# Tuning a minibinder against a YbaK-like domain

The target was a YbaK/aminoacyl-tRNA synthetase-associated domain-containing protein from Oceanospirillaceae.

Target sequence: MSIAHNLATYLNDQAIHYQTITHDESHTASDSARSANIPMHNMIKAILLKNGDNYLIALIPADHRLDIHNVNKTLSSHWSIASESELTKVFQDCIPGSIPAVPAAYHLSAIWSSCIADIDRIYMESGDDHALIGMSNRQFMSLIATQTHGDISHSSMSYPPSSAQFDAEDNGAEY

Starting binder, 64 residues: MDEELERLLNEIIEAGIPDSEIPADIVLMLMLYELGQLESIQAKFPDPAELKAFLAEFLRERAA

Predicted starting complex, target first:
């Protein structure tokens, strides 16, 4: 069990200080954050966008939903969500649903939600369904700060709701 | 992969509908789709024809 090769190589080459956080019983990306007891707002998700033959990664907090209209307004372009097959082709060293929030490790450009600059601890998928990556905001910004950013996401109701009580009967459930 | 399902989900995303006007089950589907987790959507909604009809009806009601 190991984090994605492209991710590990890139982070080490850039001398990024990061922690690997192992977790059990993860079946989805949201389950990974819950299993590791990490607030979803501190978890950054990577969304693969396409425009013709070009790809771009949108980076937003896990408790947000992407505002594709604002992405396209910011970039004066027509990006859309890439297909699952395109995602698998681009991220060959990752388990589906475990895409790391480090586009440069995959030679991809990014657009990131400006609110990420205010998050003190950053967590992300590692490409492995039993491990997350944690780092400081300063370390994460060294990877992405030169990329375009904007108001590209909005807060959304989490499922399940964020509270001390969550539906434990949904362990491995359909949500 | 189900090309029609992806098309319907993208159409909802591109419609720019406020989350308060989207049923919670559809919001969950959109968030899973953004992550490339279509298998999780299909596991939760195992009848693809019913799922696609549900999404298409939502879009139709919004267009009215």
């Amino acid at each position: 069990m190991s984090i994605a090769h492209n991710l590990a190589t890139y982070l080490n080459d850039q001398a990024i200080h990061y922690q690997t956080i192992t977790h059990d019983e993860s079946h989805t990306a949201s389950d990974s954050a819950r299993s590791a007891n990490i607030p979803m707002h501190n978890m950054i998700k990577a969304i693969l966008l396409k425009n013709g033959d070009n790809y771009l990664i949108a980076l937003i907090p896990a408790d947000h939903r992407l505002d594709i209209h604002n992405v396209n307004k910011t970039l004066s372009s027509h990006w859309s969500i890439a297909s699952e097959s395109e995602l698998t082709k681009v991220f060959q060293d990752c388990i589906p649903g475990s895409i790391p929030a480090v586009p440069a490790a995959y030679h991809l450009s990014a657009i990131w939600s400006s609110c990420i600059a205010d998050i003190d601890r950053i967590y992300m998928e590692s490409g492995d369904d039993h491990a997350l990556i944690g780092m400081s905001n300063r370390q994460f910004m060294s990877l992405i700060a030169t990329q375009t950013h904007g108001d590209i996401s909005h807060s959304s109701m989490s499922y399940p709701p964020s509270s001390a009580q969550f539906d434990a009967e949904d362990n491995g459930a359909e949500y | 992969m189900d090309e029609e399902l992806e098309r319907l989900l993208n159409e909802i995303i591109e419609a720019g509908i406020p989350d308060s006007e989207i049923p919670a089950d559809i919001v969950l589907m959109l968030m899973l789709y953004e992550l490339g987790q279509l298998e999780s959507i299909q596991a939760k909604f195992p009848d693809p024809a019913e799922l696609k009809a549900f999404l298409a009806e939502f879009l139709r009601e919004r267009a009215a």

The site combined the target's hydrophobic I47, I68 and I81 with its charged K45, R65 and E84, and the binder met it mainly through its first two helices and nearby loops. Nothing was measured in a lab: structures and outcomes alike were computed. Each design was made from, and compared with, the best so far, called the incumbent.

## Around the target's K45 and R65

With D19N/E34Y, predicted affinity stood below that of the starting design. Binder D19 had formed a salt bridge with target R65, and binder E34 another with target K45. Removing both negative charges plausibly cost that attraction, though the model could not place the variant reliably.

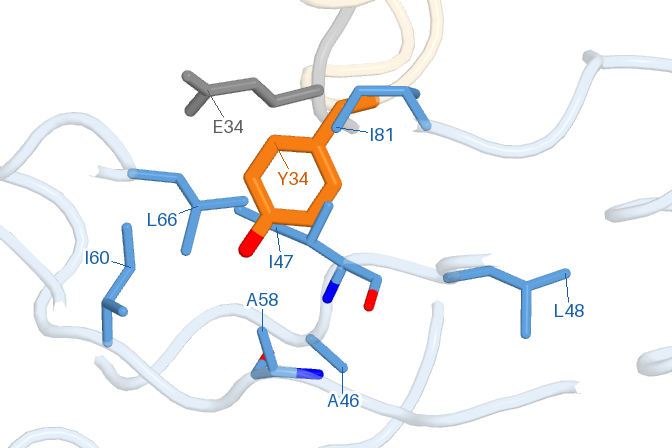
E34Y laid onto the earlier pose near target I47, L66 and I81, with the old side chain gray, the new one orange and target residues blue. These views use one predicted model apiece and draw its polar contacts as dashes; some don't hold up in repeat predictions, and the text doesn't count them.

With L30F/L35K, the modelled association seemed to deteriorate. On the second helix, L30 had rested against target R65, and L35 against target A29 and K45. The pose became uncertain, but a lysine facing another lysine may have been repelled.

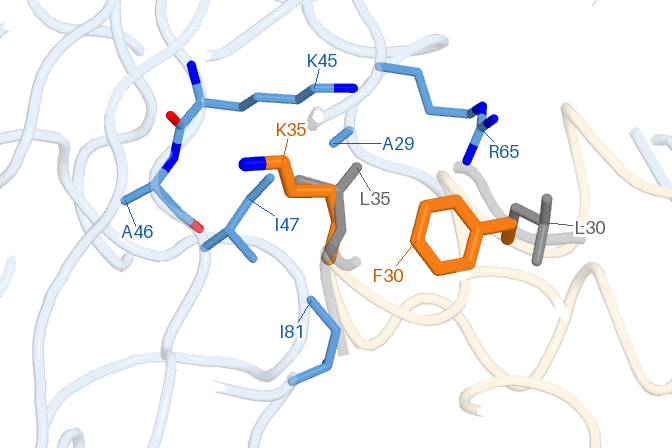
L30F/L35K laid onto the earlier pose, near target A29, K45 and R65.

For E34M/G36Q, the prediction was weaker binding. Methionine could not reproduce E34's salt bridge, and glutamine added bulk to a loop that had only grazed target E84 and L87. With no dependable pose, either remained a suspect.

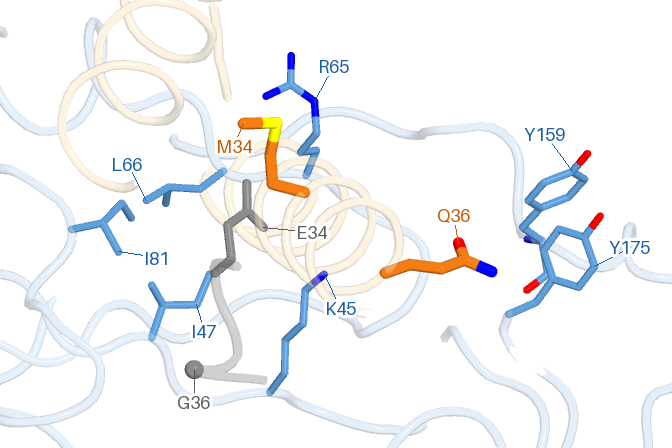
E34M/G36Q laid onto the earlier pose, near target K45, I47 and R65.

E34V/Q37H/E39Q sent predicted binding down, again leaving the placement unclear. Besides removing E34's charge, it replaced a loop glutamine that had hydrogen-bonded to the backbone of target G97. Binder E39 had been marginal to the interface.

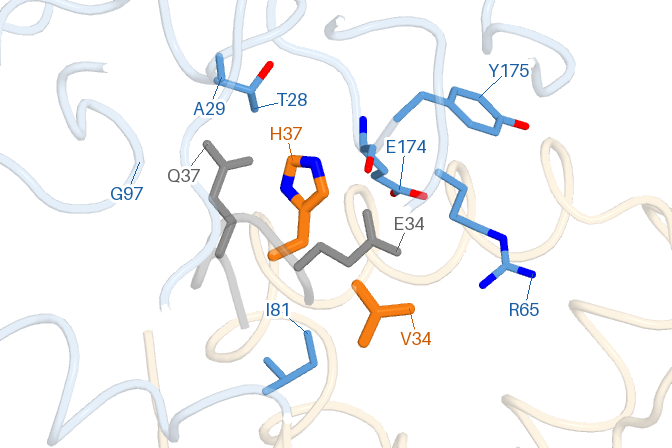
E34V/Q37H laid onto the earlier pose, near target R65, I81 and G97.

Predicted binding with D19L/S40H worsened. Leucine could supply neither D19's salt bridge to target R65 nor its hydrogen bond to target H154, while binder S40 had only brushed target T28. That suggested the lost aspartate mattered, though no trustworthy pose emerged.

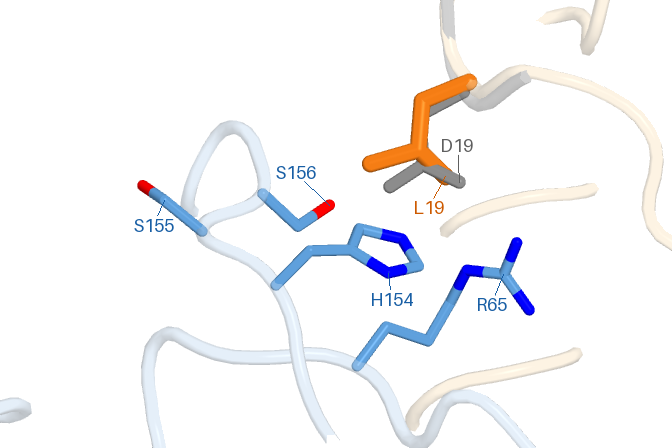
D19L laid onto the earlier pose, near target R65 and H154.

## The first helix and the edges of the site

The binding outlook for A15T/G36A was likely negative. Binder A15 had lain at the fringe near target H69, and G36 near target E84 and L87. Such faint contacts did not explain the result, and the variant's position was unresolved.

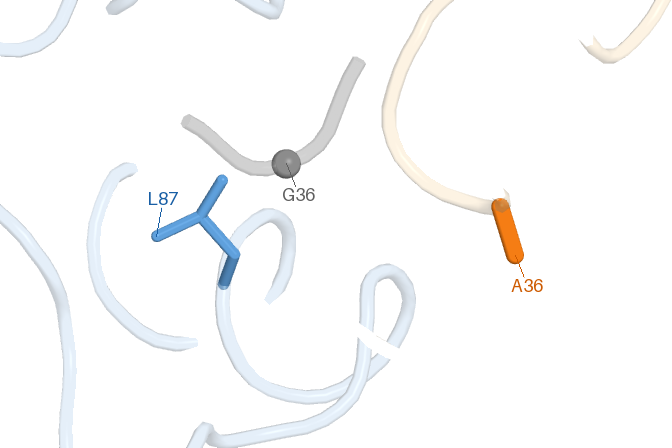
G36A laid onto the earlier pose, near target L87.

After E14L/A24P, predicted affinity rose above the incumbent's, and both changes were carried forward. L14 kept the backbone hydrogen bond to target H69 and added packing against target I68, a natural partner for leucine. Position 24 made no lasting contact before or after, although proline could have influenced the second helix. Binder N10 and I13 also settled against target I81, while E34 lost its bonds to target K45 and L66, so those appeared dispensable.

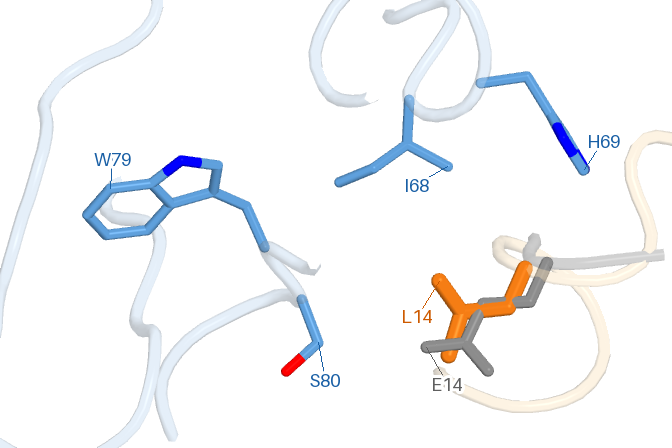
E14L beside target I68, H69, W79 and S80.

With L28M/L32E/Y33K, the computed association appeared to weaken. M28 reached target Y159, and position 32 stayed peripheral. K33 gained a hydrogen bond to the backbone of target A82 but gave up the tyrosine's packing on target I81, which binder N10 also left. Uncovering that hydrophobic side chain may have outweighed the gains.

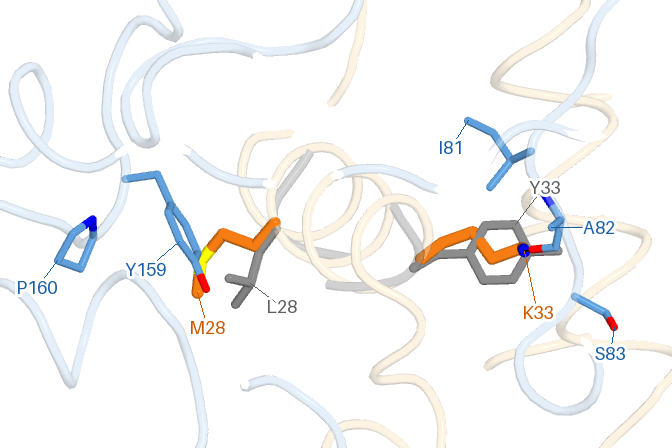
L28M/Y33K near target I81, A82 and Y159.

For L14E/L35N, the prediction was far weaker binding, with no reliable pose. One leucine had covered target I68, and the other had leaned on target T28 and K45. Both became polar at once, so their effects could not be separated.

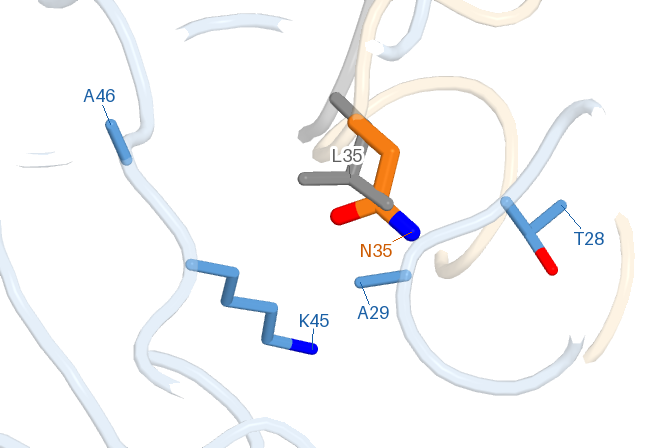
L35N near target T28, A29 and K45.

## Along the target's I81 to E84

N10L/I13T/L38F lowered predicted binding and left the docking uncertain. Binder N10 had hydrogen-bonded to the backbone of target I81, which a leucine side chain cannot do. Threonine offered less hydrophobic surface where I13 had spanned target I68 and I81, and phenylalanine replaced a leucine resting on target E84. Any of these could have contributed.

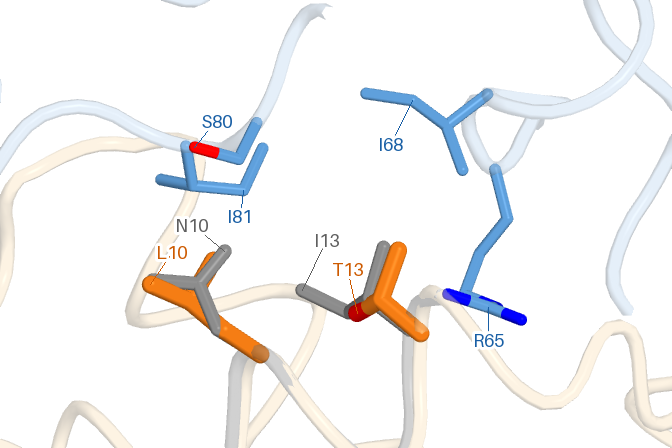
N10L/I13T laid onto the earlier pose, near target I68, S80 and I81.

Modelled binding with M1W/L32F worsened. Both positions had been peripheral, and the binder now sat differently, with F32 against target E84 and W1 skimming target R65. The larger aromatics may have favored a poorer arrangement.

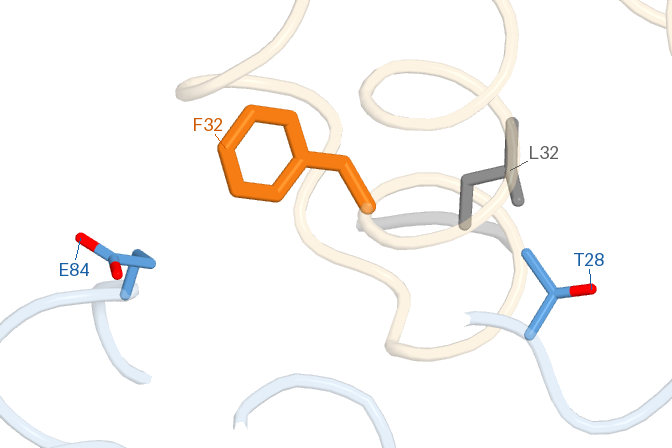
L32F near target T28 and E84.

The binding outlook for E6R/M31L was strongly negative, with no convincing pose. Binder E6 had lain against target S83 and hydrogen-bonded to the backbone of target E84, despite their like charges. Arginine cannot accept that bond, and branched leucine might have fitted target R65 less well than flexible methionine.

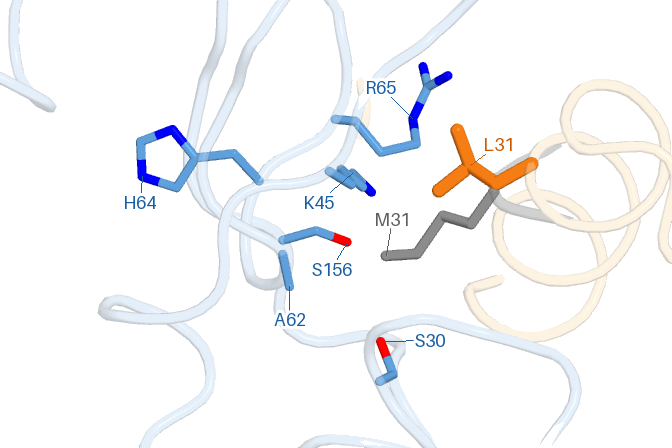
M31L laid onto the earlier pose, near target K45, R65 and S156.

After R7E/L38Y/E39R, predicted affinity stood far above the incumbent's, and all three changes were kept. At the start of the third helix, Y38 retained the contact with target E84 and extended to target P96, whose ring suits an aromatic neighbor. Binder G36 gained a backbone hydrogen bond with target G97, binder M1 gained one with target E84, and E34 reached target I81, though D19 let go of target H154. Positions 7 and 39 made no steady contact, so tyrosine was the likeliest contributor, but the charge swaps could have helped.

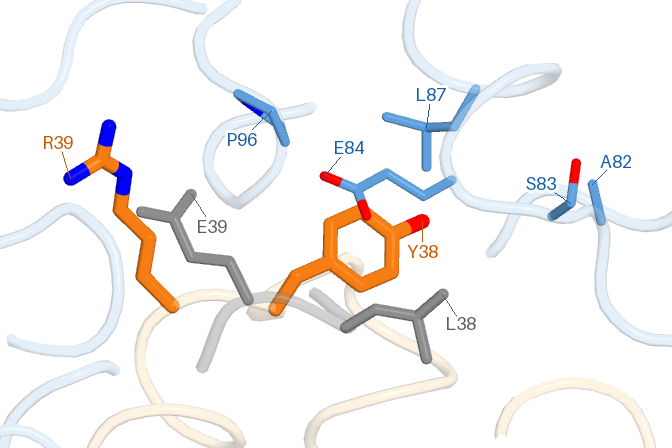
L38Y/E39R near target E84, L87 and P96.

With E6R/L14E, the modelled association deteriorated sharply. R6 traded the hydrogen bond to target E84's backbone for one to target I81's, and came close to the positive target K50. E14 lost the packing on target I68, and binder N10 and I13 came away from target I81. Repulsion and lost hydrophobic cover were both plausible causes.

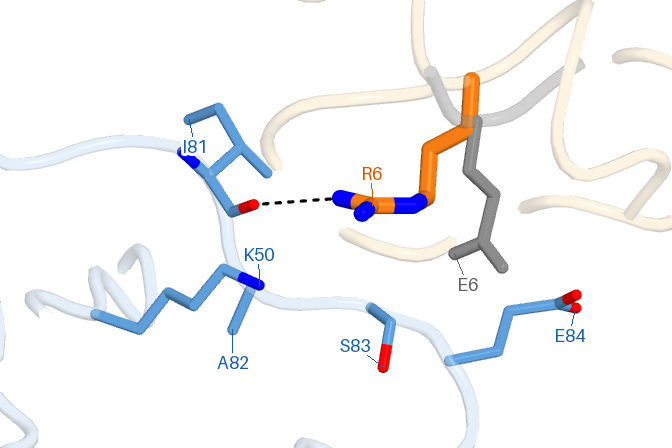
E6R near target K50, I81, S83 and E84.

## The basic patch and the neighboring hydrophobic surface

For D19W/L30D, the prediction was much weaker binding. Tryptophan removed the salt bridge with target R65, and aspartate replaced a leucine that had packed against the same arginine. The pose was unresolved, but moving the negative charge elsewhere apparently did not compensate.

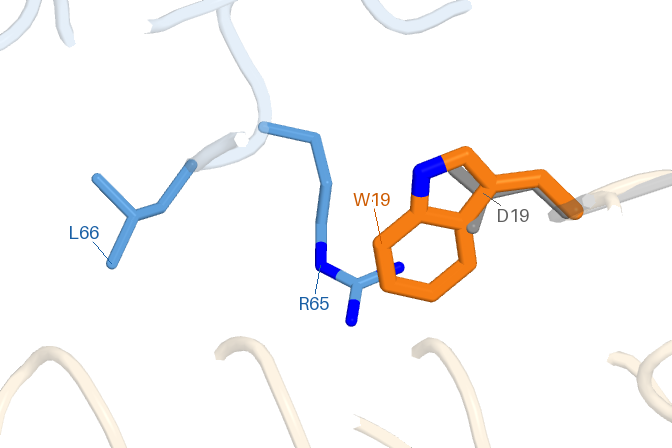
D19W laid onto the earlier pose, near target R65 and L66.

L35N/L51A raised predicted binding and became the incumbent. N35 still packed against target K45 and added a hydrogen bond, as a neutral amide can with lysine. Position 51, on the fourth helix, stayed out of steady contact. Binder L14 gained packing on target S80, while the backbone bonds to target H69 disappeared. In hindsight, L14E looked the likelier problem in L14E/L35N, although the surrounding sequence had since changed.

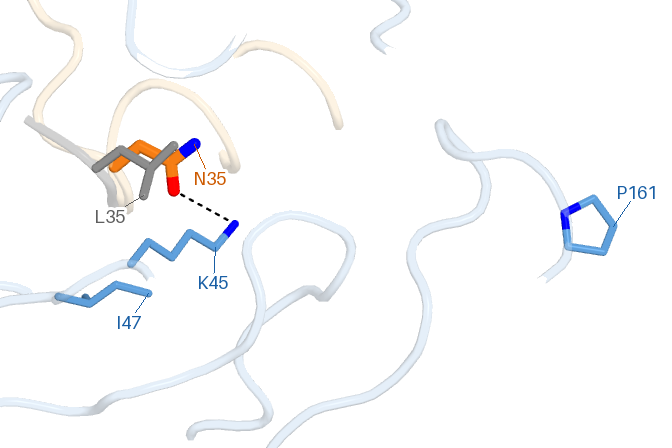
L35N beside target K45, I47 and P161.

Applied to this incumbent, E6R/L14E made predicted binding far worse. R6 again approached target K50, and E14 merely brushed target S80 where leucine had covered both it and target I68. The binder shifted, and its N10 and I13 once more lost hold of target I81.

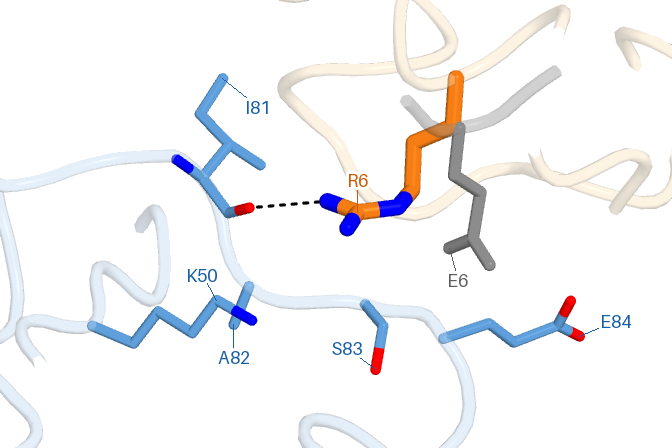
E6R near target K50, I81, A82 and S83.

## What this target wants

The best design carried R7E/E14L/A24P/L35N/L38Y/E39R/L51A. Its predicted binding was far better than the start's, with a confidently modelled interface.

Its sequence: MDEELEELLNEIILAGIPDSEIPPDIVLMLMLYENGQYRSIQAKFPDPAEAKAFLAEFLRERAA

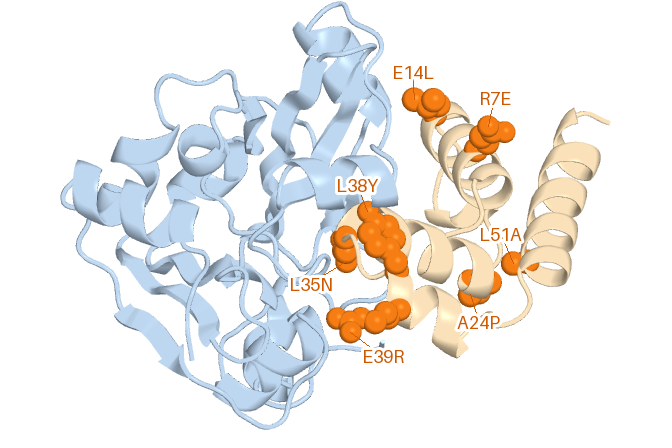
The whole final complex, with the target pale blue, the binder pale orange and side chains that differ from the start as orange spheres.

The predictions favored hydrophobic cover over target I68 and I81, supplied by binder I13, L14 and Y33. They also favored hydrogen-bonding side chains aimed at the nearby target backbone, with binder E6 reaching target E84 and binder N10 reaching target I81.

At the basic patch, the preferred arrangement had acidic D19 and E34 paired with target R65, M31 packed alongside, and neutral N35 facing target K45. Beyond that, binder G36 met the backbone of target G97, and aromatic Y38 lay against target E84 and P96.

The predictions disfavored designs that removed the acids at binder positions 19 or 34, put positive charge at 6, 33 or 35, returned glutamate to 14, or enlarged G36. Because changes always came in groups, each of these preferences remained an inference.